Target, a GNAT family acetyltransferase from Actinomycetota: MYMSQSELEPRLFVAADIDSALELNNANSPSVGEIDRSQLEFLIEHSLYSFAIGTAQLHAFCITFAPGAPYTSVNYQWFSRKYSDFVYLDRIVVRENMRNQSLGAKLYAAVEQRMLKDRCAPLLTCEVNLKPPNLGSIRFHNRIGFSEVGQQDSKPGLTVSLLAKTIL

Starting binder, a 120-residue nanobody: QVQLQESGGGLVQPGGSLRLSCTASESIYIFNYIGWYRQISGKERELVARIYRDGGETDYSDSVKGRFTITRDNTKNTVYLQMNSLKRGDTAVYYCNAYRKRVLSSKNIWGQGTQVTVSS

The predicted pose of the binder on its target:
Amino acid sequence: MYMSQSELEPRLFVAADIDSALELNNANSPSVGEIDRSQLEFLIEHSLYSFAIGTAQLHAFCITFAPGAPYTSVNYQWFSRKYSDFVYLDRIVVRENMRNQSLGAKLYAAVEQRMLKDRCAPLLTCEVNLKPPNLGSIRFHNRIGFSEVGQQDSKPGLTVSLLAKTIL
Amino acid sequence: QVQLQESGGGLVQPGGSLRLSCTASESIYIFNYIGWYRQISGKERELVARIYRDGGETDYSDSVKGRFTITRDNTKNTVYLQMNSLKRGDTAVYYCNAYRKRVLSSKNIWGQGTQVTVSS
């Protein structure tokens, strides 16, 4: 098979990925989601794990944080108040034309395998939009083993479901 | 800026025990390794013990193997060095050290040191 199967497998995010990740993040952020390079560099520099899928042009990436990072997201802060030992998945971004390739699931699996290898924390956390609902994301996260542990209004007009999954 | 705070140094008789603590201002999961170096008067800093993020593997200098134990408590962001069967040659300033390799930079972080004196 001449197809690059390794191109669809998660790898560690590297400095060369920044420009492609910025383009990908901003192309997939229909509400506010635009960030500049400095903001993306901040997220990456303070991340616990960051994974990418792709080569010169990323197909997907994710960013996670450990407790105690200098990150001001109200959802991250909610988990920080409730749990002392967790990994927070801040975002998974998948290129639109690469959806239906299970890349989101592959990124979650990479995070979970690294958490097991490092023996760092028992809990993986994230959130999904509940009102207005992102029904596909809700079904996906339920399917891969997340359970709701809370809800909050993260900003005017947006209620999120706060999710957790025990990693064994 | 990540900061490391040492405690637990002091004066002890030969054969005695001390436990050093190093508490980080952020989660210790962020470090590729964290541990302890010491500086015996008139010598360069030398590794005592460190613990790696990957699998929790540990390194010890030969001079402390079997006497010192490094452990971590991720919930308290703290690494401990249990020092048993202390000898006069263990007298030194002990420094907490942590290494973080980031995507855009790497950082080697040092505490201010705590004095351990083994004397009768």
């Amino acid at each position: 098979m001449y197809m690059s199967q390794s191109e669809l497998e998660p790898r560690l995010f590297v400095a060369a990925d920044i420009d492609s990740a910025l383009e990908l993040n901003n192309a997939n952020s229909p509400s506010v989601g635009e960030i500049d390079r400095s903001q993306l560099e901040f997220l990456i520099e303070h991340s616990l794990y960051s994974f990418a899928i792709g080569t010169a042009q990323l197909h997907a990436f994710c960013i996670t944080f450990a407790p105690g990072a200098p990150y001001t997201s109200v959802n991250y802060q909610w988990f920080s108040r409730k749990y002392s030992d967790f990994v927070y998945l801040d975002r998974i971004v998948v290129r639109e034309n690469m959806r239906n390739q299970s890349l989101g699931a592959k990124l979650y699996a990479a995070v979970e395998q690294r958490m097991l290898k490092d023996r760092c924390a028992p809990l993986l956390t994230c959130e999904v939009n509940l009102k207005p609902p992102n029904l596909g994301s809700i079904r996906f996260h339920n399917r891969i083993g997340f359970s709701e542990v809370g809800q909050q209004d993260s900003k005017p007009g947006l209620t999120v479901s706060l999710l957790a999954k025990t990693i064994l | 800026q990540v900061q490391l705070q040492e405690s637990g140094g002091g004066l002890v008789q030969p054969g005695g025990s001390l436990r050093l603590s190093c508490t980080a201002s952020e989660s210790i999961y962020i470090f590729n390794y964290i541990g302890w170096y010491r500086q015996i008067s008139g010598k360069e800093r030398e590794l005592v013990a460190r613990i790696y993020r990957d699998g929790g593997e540990t390194d010890y200098s030969d001079s402390v193997k079997g006497r010192f134990t490094i452990t971590r408590d991720n919930t308290k962001n703290t690494v401990y060095l249990q020092m048993n069967s202390l000898k006069r040659g263990d007298t030194a300033v002990y420094y907490c050290n942590a290494y973080r390799k980031r995507v855009l930079s790497s950082k080697n972080i040092w505490g201010q040191g705590t004095q351990v004196t083994v004397s009768s």

The target site combined helical residues (including Ala15, Glu41, Ile44, Glu45, Arg114, Lys117 and Asp118), the strand residues Leu48 and Tyr49, and loop residues (including Val14, Pro67, Asp85, Arg119 and Cys120). All structures and binding effects here were computed rather than measured, so each is a prediction.

Each mutant was made from the best design so far, the incumbent, and compared with it. Numbering is sequential along each chain and follows no antibody scheme.

## Mutant 1: Y29K+G55A+V103P

When introduced into the starting binder, Y29K+G55A+V103P was predicted to impair binding. The edits fell in the three binding loops, CDR1, CDR2 and CDR3 respectively. Neither design could be placed reliably on the target, so no contact explained the loss.

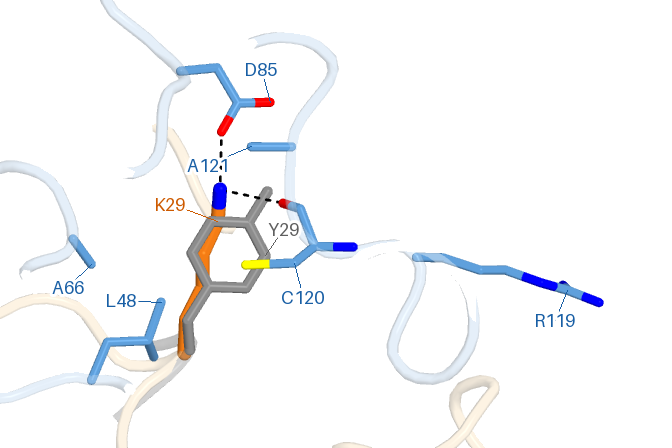
Y29K near target Leu48, Asp85 and Cys120, with the old side chain gray, the new one orange and target residues blue. In every panel, a dashed line is a polar contact in that particular model; the text counts only contacts that most of the models share.

## Mutant 2: Y29V+V103M+S105R

Against the incumbent, Y29V+V103M+S105R likely lost on predicted binding. CDR1 gave up an aromatic ring, while CDR3 gained a longer hydrophobic side chain and a positive charge. The binding geometry remained uncertain, as did the cause.

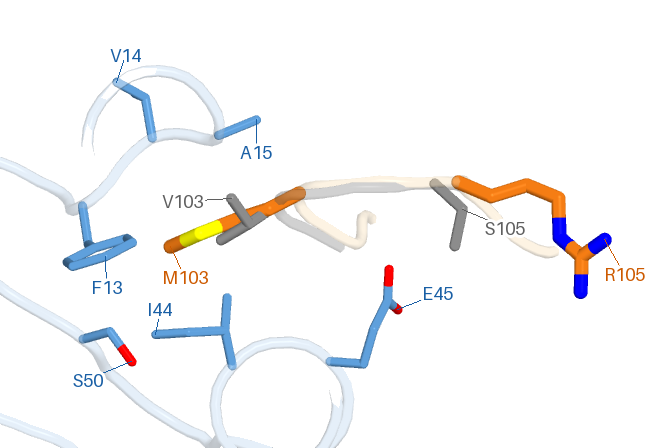
V103M+S105R with target Phe13, Val14, Ala15, Ile44 and Glu45.

## Mutant 3: F31L+K101G

Versus the incumbent, F31L+K101G was probably the weaker binder, as modelled. It removed a ring from CDR1 and a charge from CDR3. Glycine may have loosened that loop, but there were no dependable contacts to check.

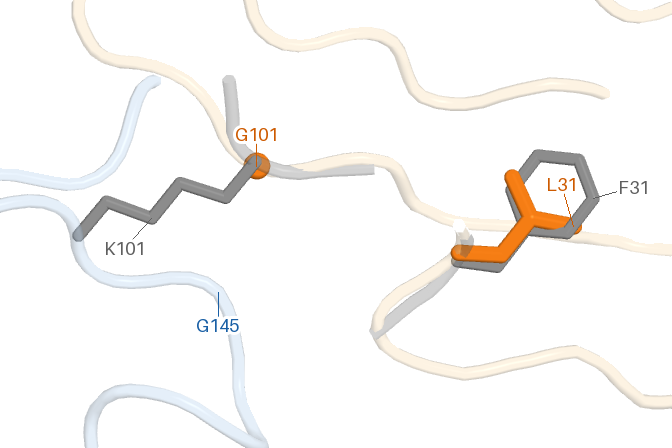
F31L+K101G with target Gly145, the old binder laid onto the new pose.

## Mutant 4: L104P+S105N

With L104P+S105N, the modelled association seemed to deteriorate. Proline restricts the backbone and removes an amide hydrogen, which could have reshaped CDR3, although neither design docked convincingly. The starting design remained the incumbent.

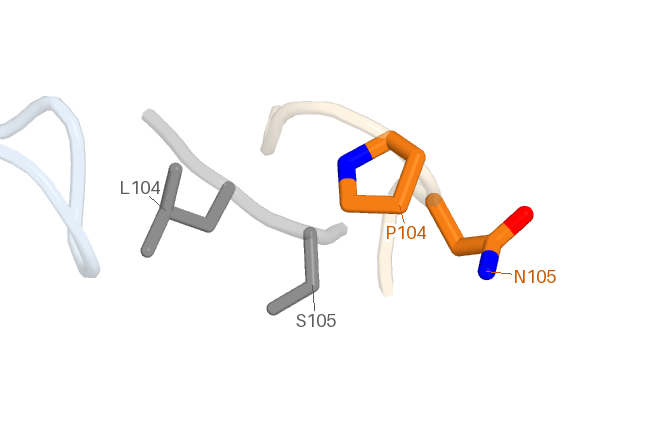
L104P+S105N, the old binder laid onto the new pose, with no target residue close enough to draw.

## Mutant 5: Y29R+G55W

Introducing Y29R+G55W was predicted to improve binding greatly, and the binder now took a well-defined position. Its Arg29 formed a salt bridge with target Asp85, packed against Pro67 and Cys120, and hydrogen-bonded to the Cys120 backbone. Arginine suits such a spot because its long stem can pack while its charged tip donates hydrogen bonds. Binder Trp55 lay against target Lys117, with a hydrogen bond joining their backbones.

Neither edit was tested alone, and both were carried forward in the new incumbent.

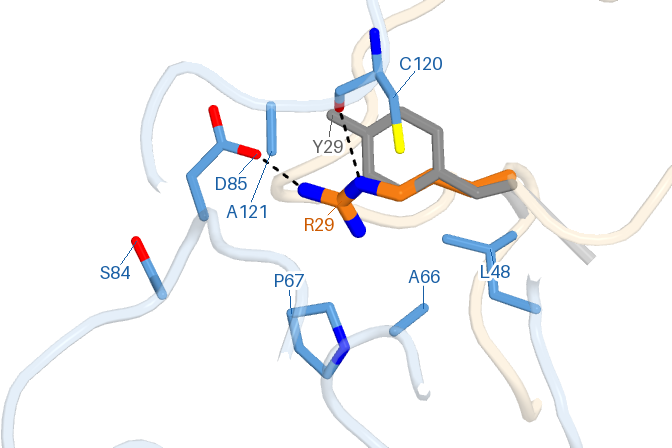
Y29R with target Pro67, Asp85 and Cys120.

## Mutant 6: S27Y+L104D

Against the new incumbent, S27Y+L104D likely lost heavily on predicted binding. Binder Ser27 had only grazed target Ala66 and Pro67, whereas Leu104 had packed against Ala15 and Glu45, its backbone hydrogen-bonding to the latter. The mutant had no reliable placement. An aspartate beside Glu45 may have been repelled, or the bulky Tyr27 may have crowded the interface.

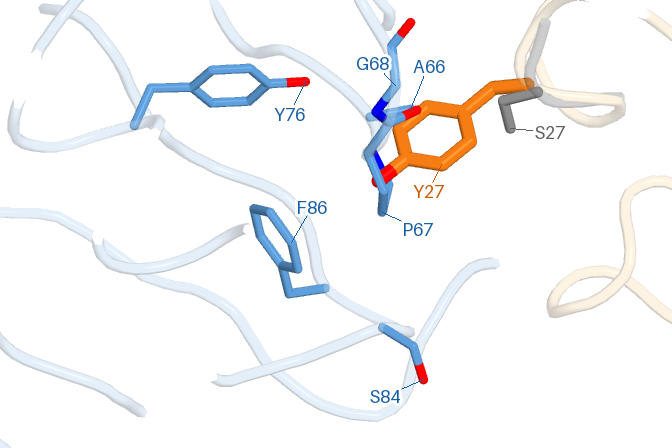
S27Y laid onto the earlier pose, near target Ala66, Pro67 and Gly68.

## Mutant 7: R53L+R102N

Versus the incumbent, R53L+R102N was predicted to be much the weaker binder. Binder Arg53 had formed a salt bridge with target Asp118, despite the like charge of nearby Arg114, and binder Arg102 had paired with Glu45. With both replaced by shorter, neutral residues, docking became uncertain, suggesting that at least one arginine mattered.

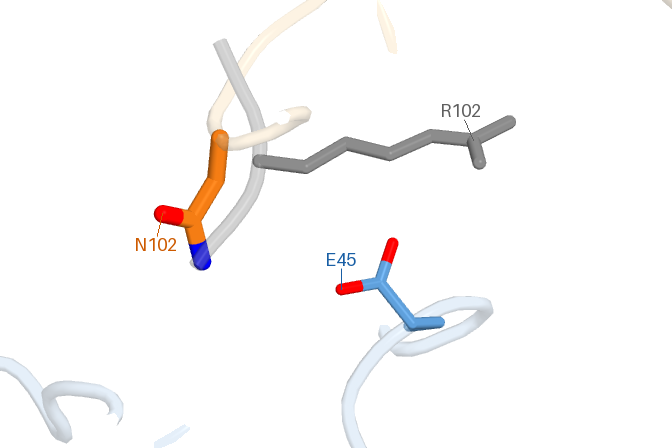
R102N laid onto the earlier pose, beside target Glu45.

## Mutant 8: R100N+R102K

With R100N+R102K, the computed association seemed to deteriorate sharply, leaving no clear binding geometry. Binder Arg100 had only brushed target Glu45 and His46, and Lys102 kept the charge that had paired with Glu45. A positive charge at 102 was apparently insufficient here, though the loss of Arg100 could also have been responsible.

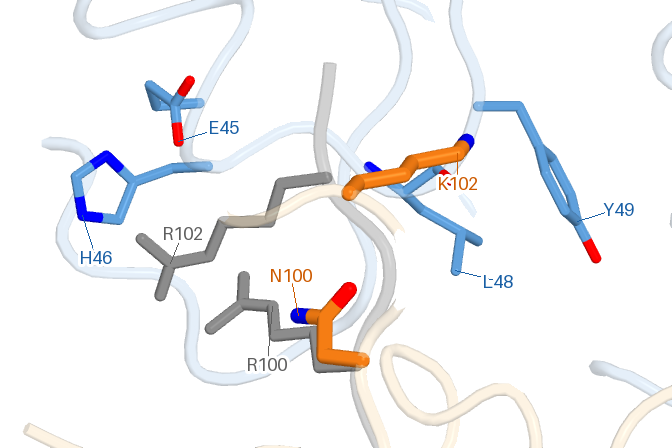
R100N+R102K laid onto the earlier pose, with target Glu45, His46, Leu48 and Tyr49.

## Mutant 9: R29Y+I30T+W55G

When introduced into the incumbent, R29Y+I30T+W55G was predicted to impair binding severely. Binder Tyr29 packed against target Leu48, Ala66, Cys120 and Ala121 and hydrogen-bonded to the Phe86 backbone, but the Asp85 salt bridge was gone. Gly55 lost hold of target Lys117, Thr30 remained peripheral, and binder Asn74 lost its bond to Cys120. Aromatic packing and new CDR3 hydrogen bonds apparently could not compensate.

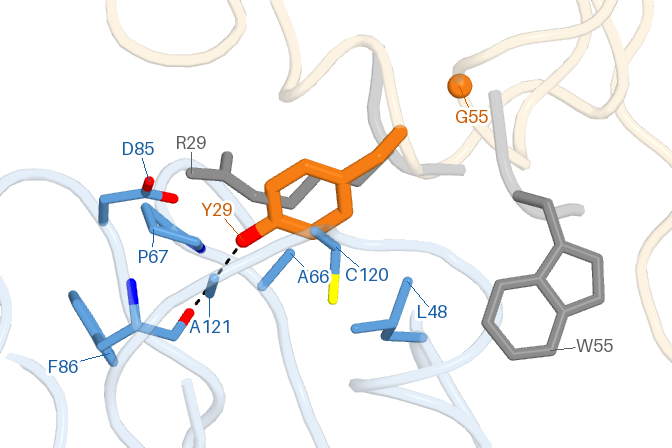
R29Y+W55G with target Leu48, Ala66, Asp85, Phe86 and Cys120.

## Mutant 10: R29H+W55E

Against the incumbent, R29H+W55E likely lost on computed binding. Binder His29 kept only the packing against target Cys120, whereas Glu55 preserved both the packing and the backbone bond with Lys117. This pointed to the loss of arginine's reach and charge as the cost, although contacts also shifted elsewhere.

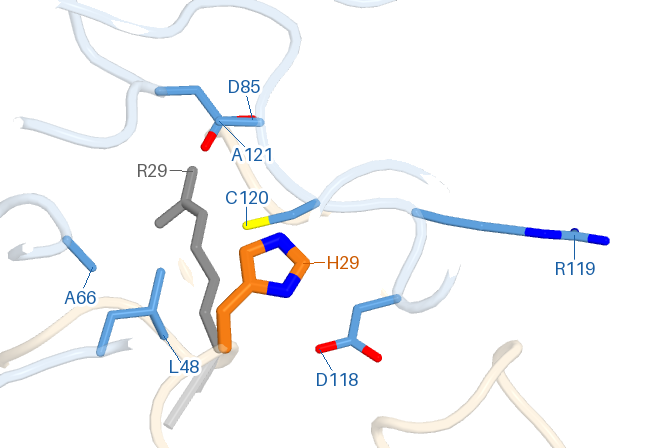
R29H with target Ala66, Asp85 and Cys120.

## Mutant 11: R29F+D54Y

Versus the incumbent, R29F+D54Y was expected to be a far weaker binder. Aromatic rings replaced the charged groups that had linked binder Arg29 to target Asp85 and binder Asp54 to target Lys117. No trustworthy pose remained, plausibly because neither ring could replace a salt bridge.

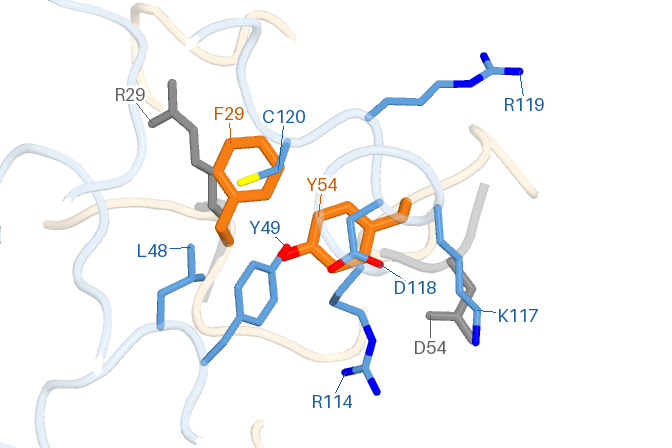
R29F+D54Y laid onto the earlier pose, with target Leu48, Lys117, Asp118 and Cys120.

## Mutant 12: S27T+R29G+L104Y

With S27T+R29G+L104Y, the modelled association seemed to deteriorate greatly, and the binder's position became uncertain. Glycine removed the side chain that had reached target Asp85, a plausible cause. Its effect could not be separated from those of Thr27, at the rim, or Tyr104, which replaced the leucine lying against target Ala15 and Glu45.

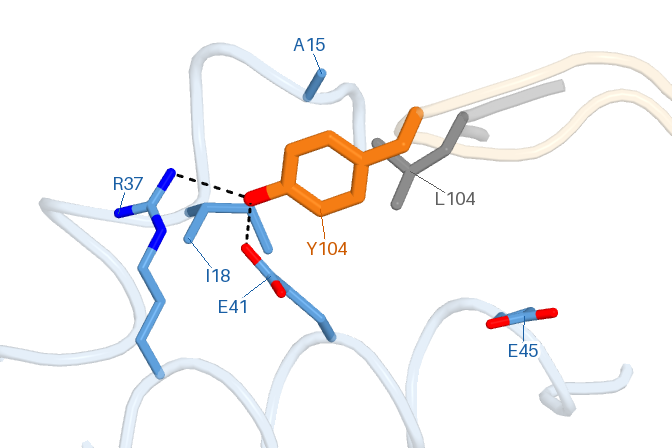
L104Y with target Ala15, Ile18, Glu41 and Glu45.

## Mutant 13: V103P+S105D

Introducing V103P+S105D was predicted to impair binding severely. Binder Val103 had rested on a hydrophobic patch of target Phe13, Val14, Ala15 and Ile44, while Ser105 had lightly touched Glu45. The mutant did not dock convincingly. Proline may have distorted the loop, and aspartate may have repelled Glu45.

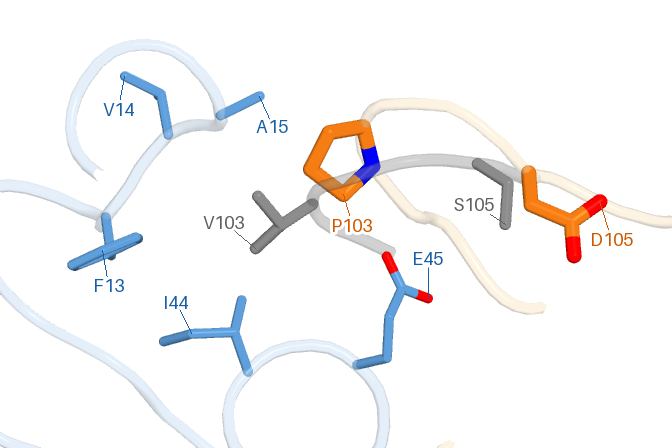
V103P+S105D laid onto the earlier pose, with target Val14, Ala15, Ile44 and Glu45.

## Mutant 14: L104H+S105K

Against the incumbent, L104H+S105K likely lost by a wide margin on predicted binding. A lysine near target Glu45 offered a complementary charge, yet no dependable pose emerged. The more polar histidine may have replaced leucine poorly against target Ala15, or lysine may have been too long for the serine's place.

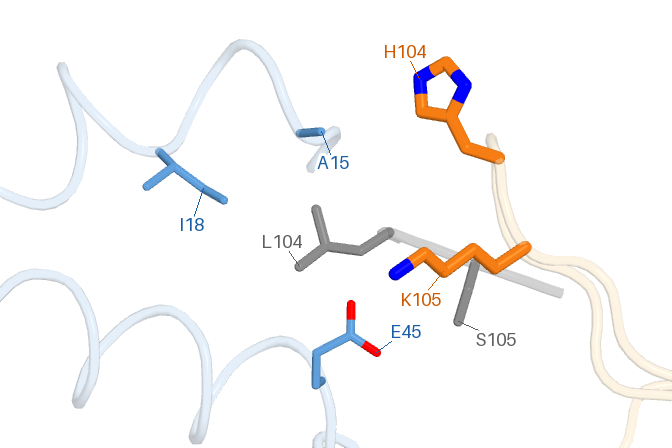
L104H+S105K laid onto the earlier pose, with target Ala15, Ile18 and Glu45.

## Mutant 15: G56I+R102H+L104Y

Versus the incumbent, G56I+R102H+L104Y was probably the stronger binder, as modelled. Binder Ile56 packed against target Arg119, where glycine had made no lasting contact. His102 stayed against target Glu45 but traded the salt bridge for a hydrogen bond to its backbone, and Tyr104 lay against target Ala15 and Glu41.

The new packing may have outweighed the losses, which included the salt bridge from binder Asp54 to target Lys117. All three edits were carried forward, and Tyr104 now looked a less likely culprit in mutant 12.

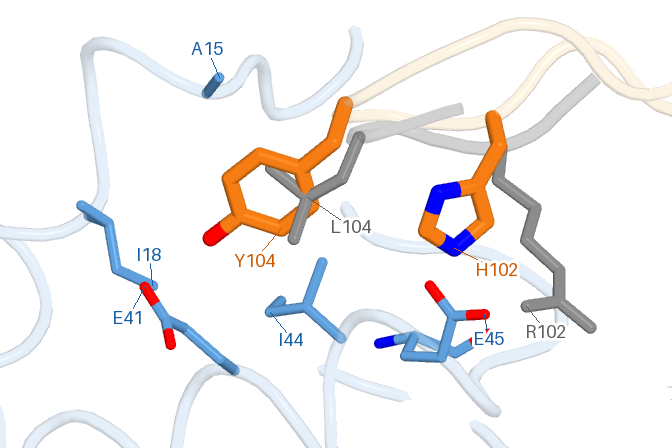
R102H+L104Y with target Ala15, Glu41, Ile44 and Glu45.

## Mutant 16: I30T+H102R

With I30T+H102R, the computed association seemed to improve. The restored Arg102 kept the bond to the target's Glu45 backbone and extended its packing to His46, while Thr30, like isoleucine, only skimmed target Leu48.

In the binder framework, Arg72 gained a hydrogen bond to the backbone of target Asp118, and Asn74 to those of Arg119 and Cys120. Meanwhile binder Arg100 lost its bonds to the target backbone, and Val103 left target Phe13. The gain may therefore have reflected a resettling of the whole interface. Both edits were kept.

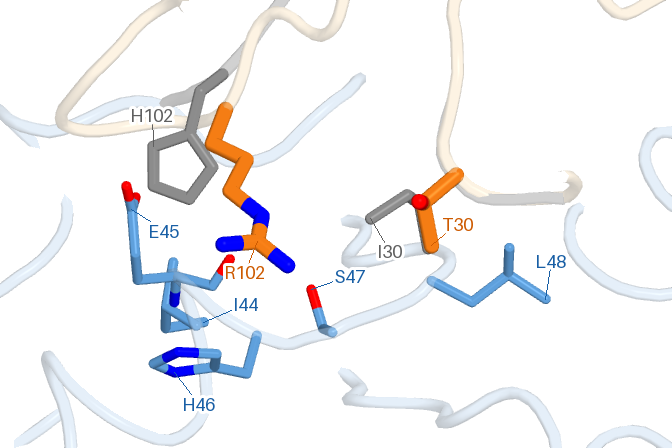
I30T+H102R with target Glu45, His46 and Leu48.

## Mutant 17: W55G+K107S

When introduced into this binder, W55G+K107S was predicted to improve binding. Trp55 had by now come to lie against target Arg119, and glycine gave up that contact. Binder position 107 had no steady partner before or after, and Asn74 lost its bond to Arg119. The contacts did not explain the gain, but the tryptophan was evidently dispensable in this background. This mutant became the incumbent.

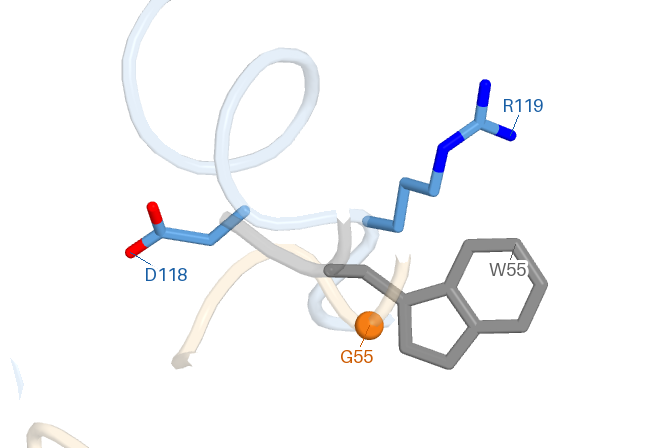
W55G with target Asp118 and Arg119.

## Mutant 18: I34V+G55P

Against the incumbent, I34V+G55P likely lost on predicted binding. Binder position 34 made no lasting target contact in either form, and Pro55 only grazed target Lys117. Binder Asp54 gained a salt bridge with target Arg114 but also approached the like-charged Asp118. Proline may have strained CDR2, or valine may have altered the binder's internal packing. Neither edit was kept.

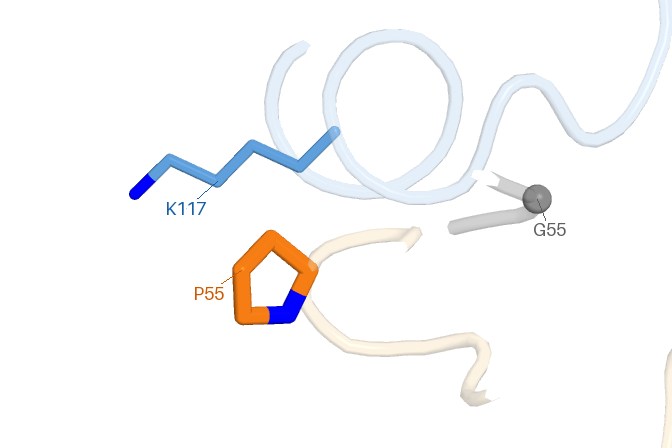
G55P near target Lys117, the old binder laid onto the new pose.

## The resulting design

Mutant 17 was the best design overall. It carried Y29R+I30T+G56I+L104Y+K107S and was predicted to bind far better than the start, with a well-defined interface.

Final sequence: QVQLQESGGGLVQPGGSLRLSCTASESIRTFNYIGWYRQISGKERELVARIYRDGIETDYSDSVKGRFTITRDNTKNTVYLQMNSLKRGDTAVYYCNAYRKRVYSSSNIWGQGTQVTVSS

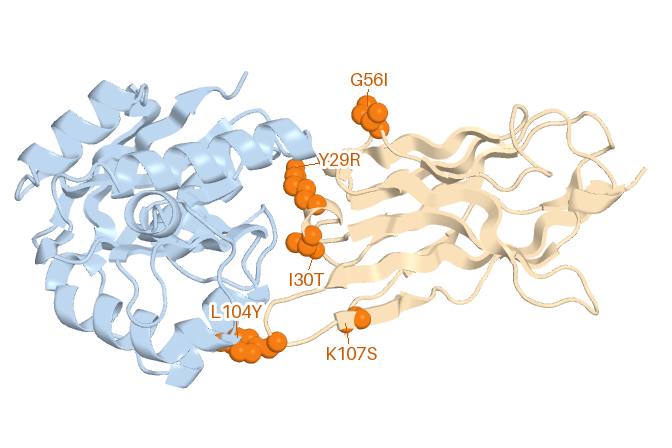
The whole final complex, with the target pale blue, the binder pale orange and side chains that differ from the start as orange spheres.

## What this target wants

In CDR1, the predictions favored arginine at binder position 29, pairing with target Asp85 and lying against Pro67 and Cys120. Every mutant that removed it fared worse, although each carried other edits.

In CDR3, they favored a loop gathered around target Glu45. Arg102 bonded to its backbone, while the backbones of binder residues 103 to 105 and the Ser105 side chain also hydrogen-bonded to this glutamate. A compact hydrophobic Val103 covered target Val14, Ala15 and Ile44, and a large packing residue at 104, tyrosine in the best design, reached Ala15, Glu41 and Ile44.

In CDR2, they favored Arg53 against target Asp118 and a hydrophobic Ile56 against Arg119, with glycine sufficient at 55 once the other edits were in place. The binder framework also took part: Arg72 and Asn74 bonded to the target backbone at Asp118 and Cys120, and Thr75 rested against Asp85.

The predictions disfavored mutants with proline at 55, 103 or 104, aspartate or histidine at 104, a charge of either sign at 105, or arginines removed at 102 together with 53 or 100. Since these edits all came in combinations, each is a warning rather than an isolated effect. Overall, the models favored a binder that reached Asp85 with arginine, covered the patch around Ala15 and kept its CDR3 backbone free to bond with Glu45.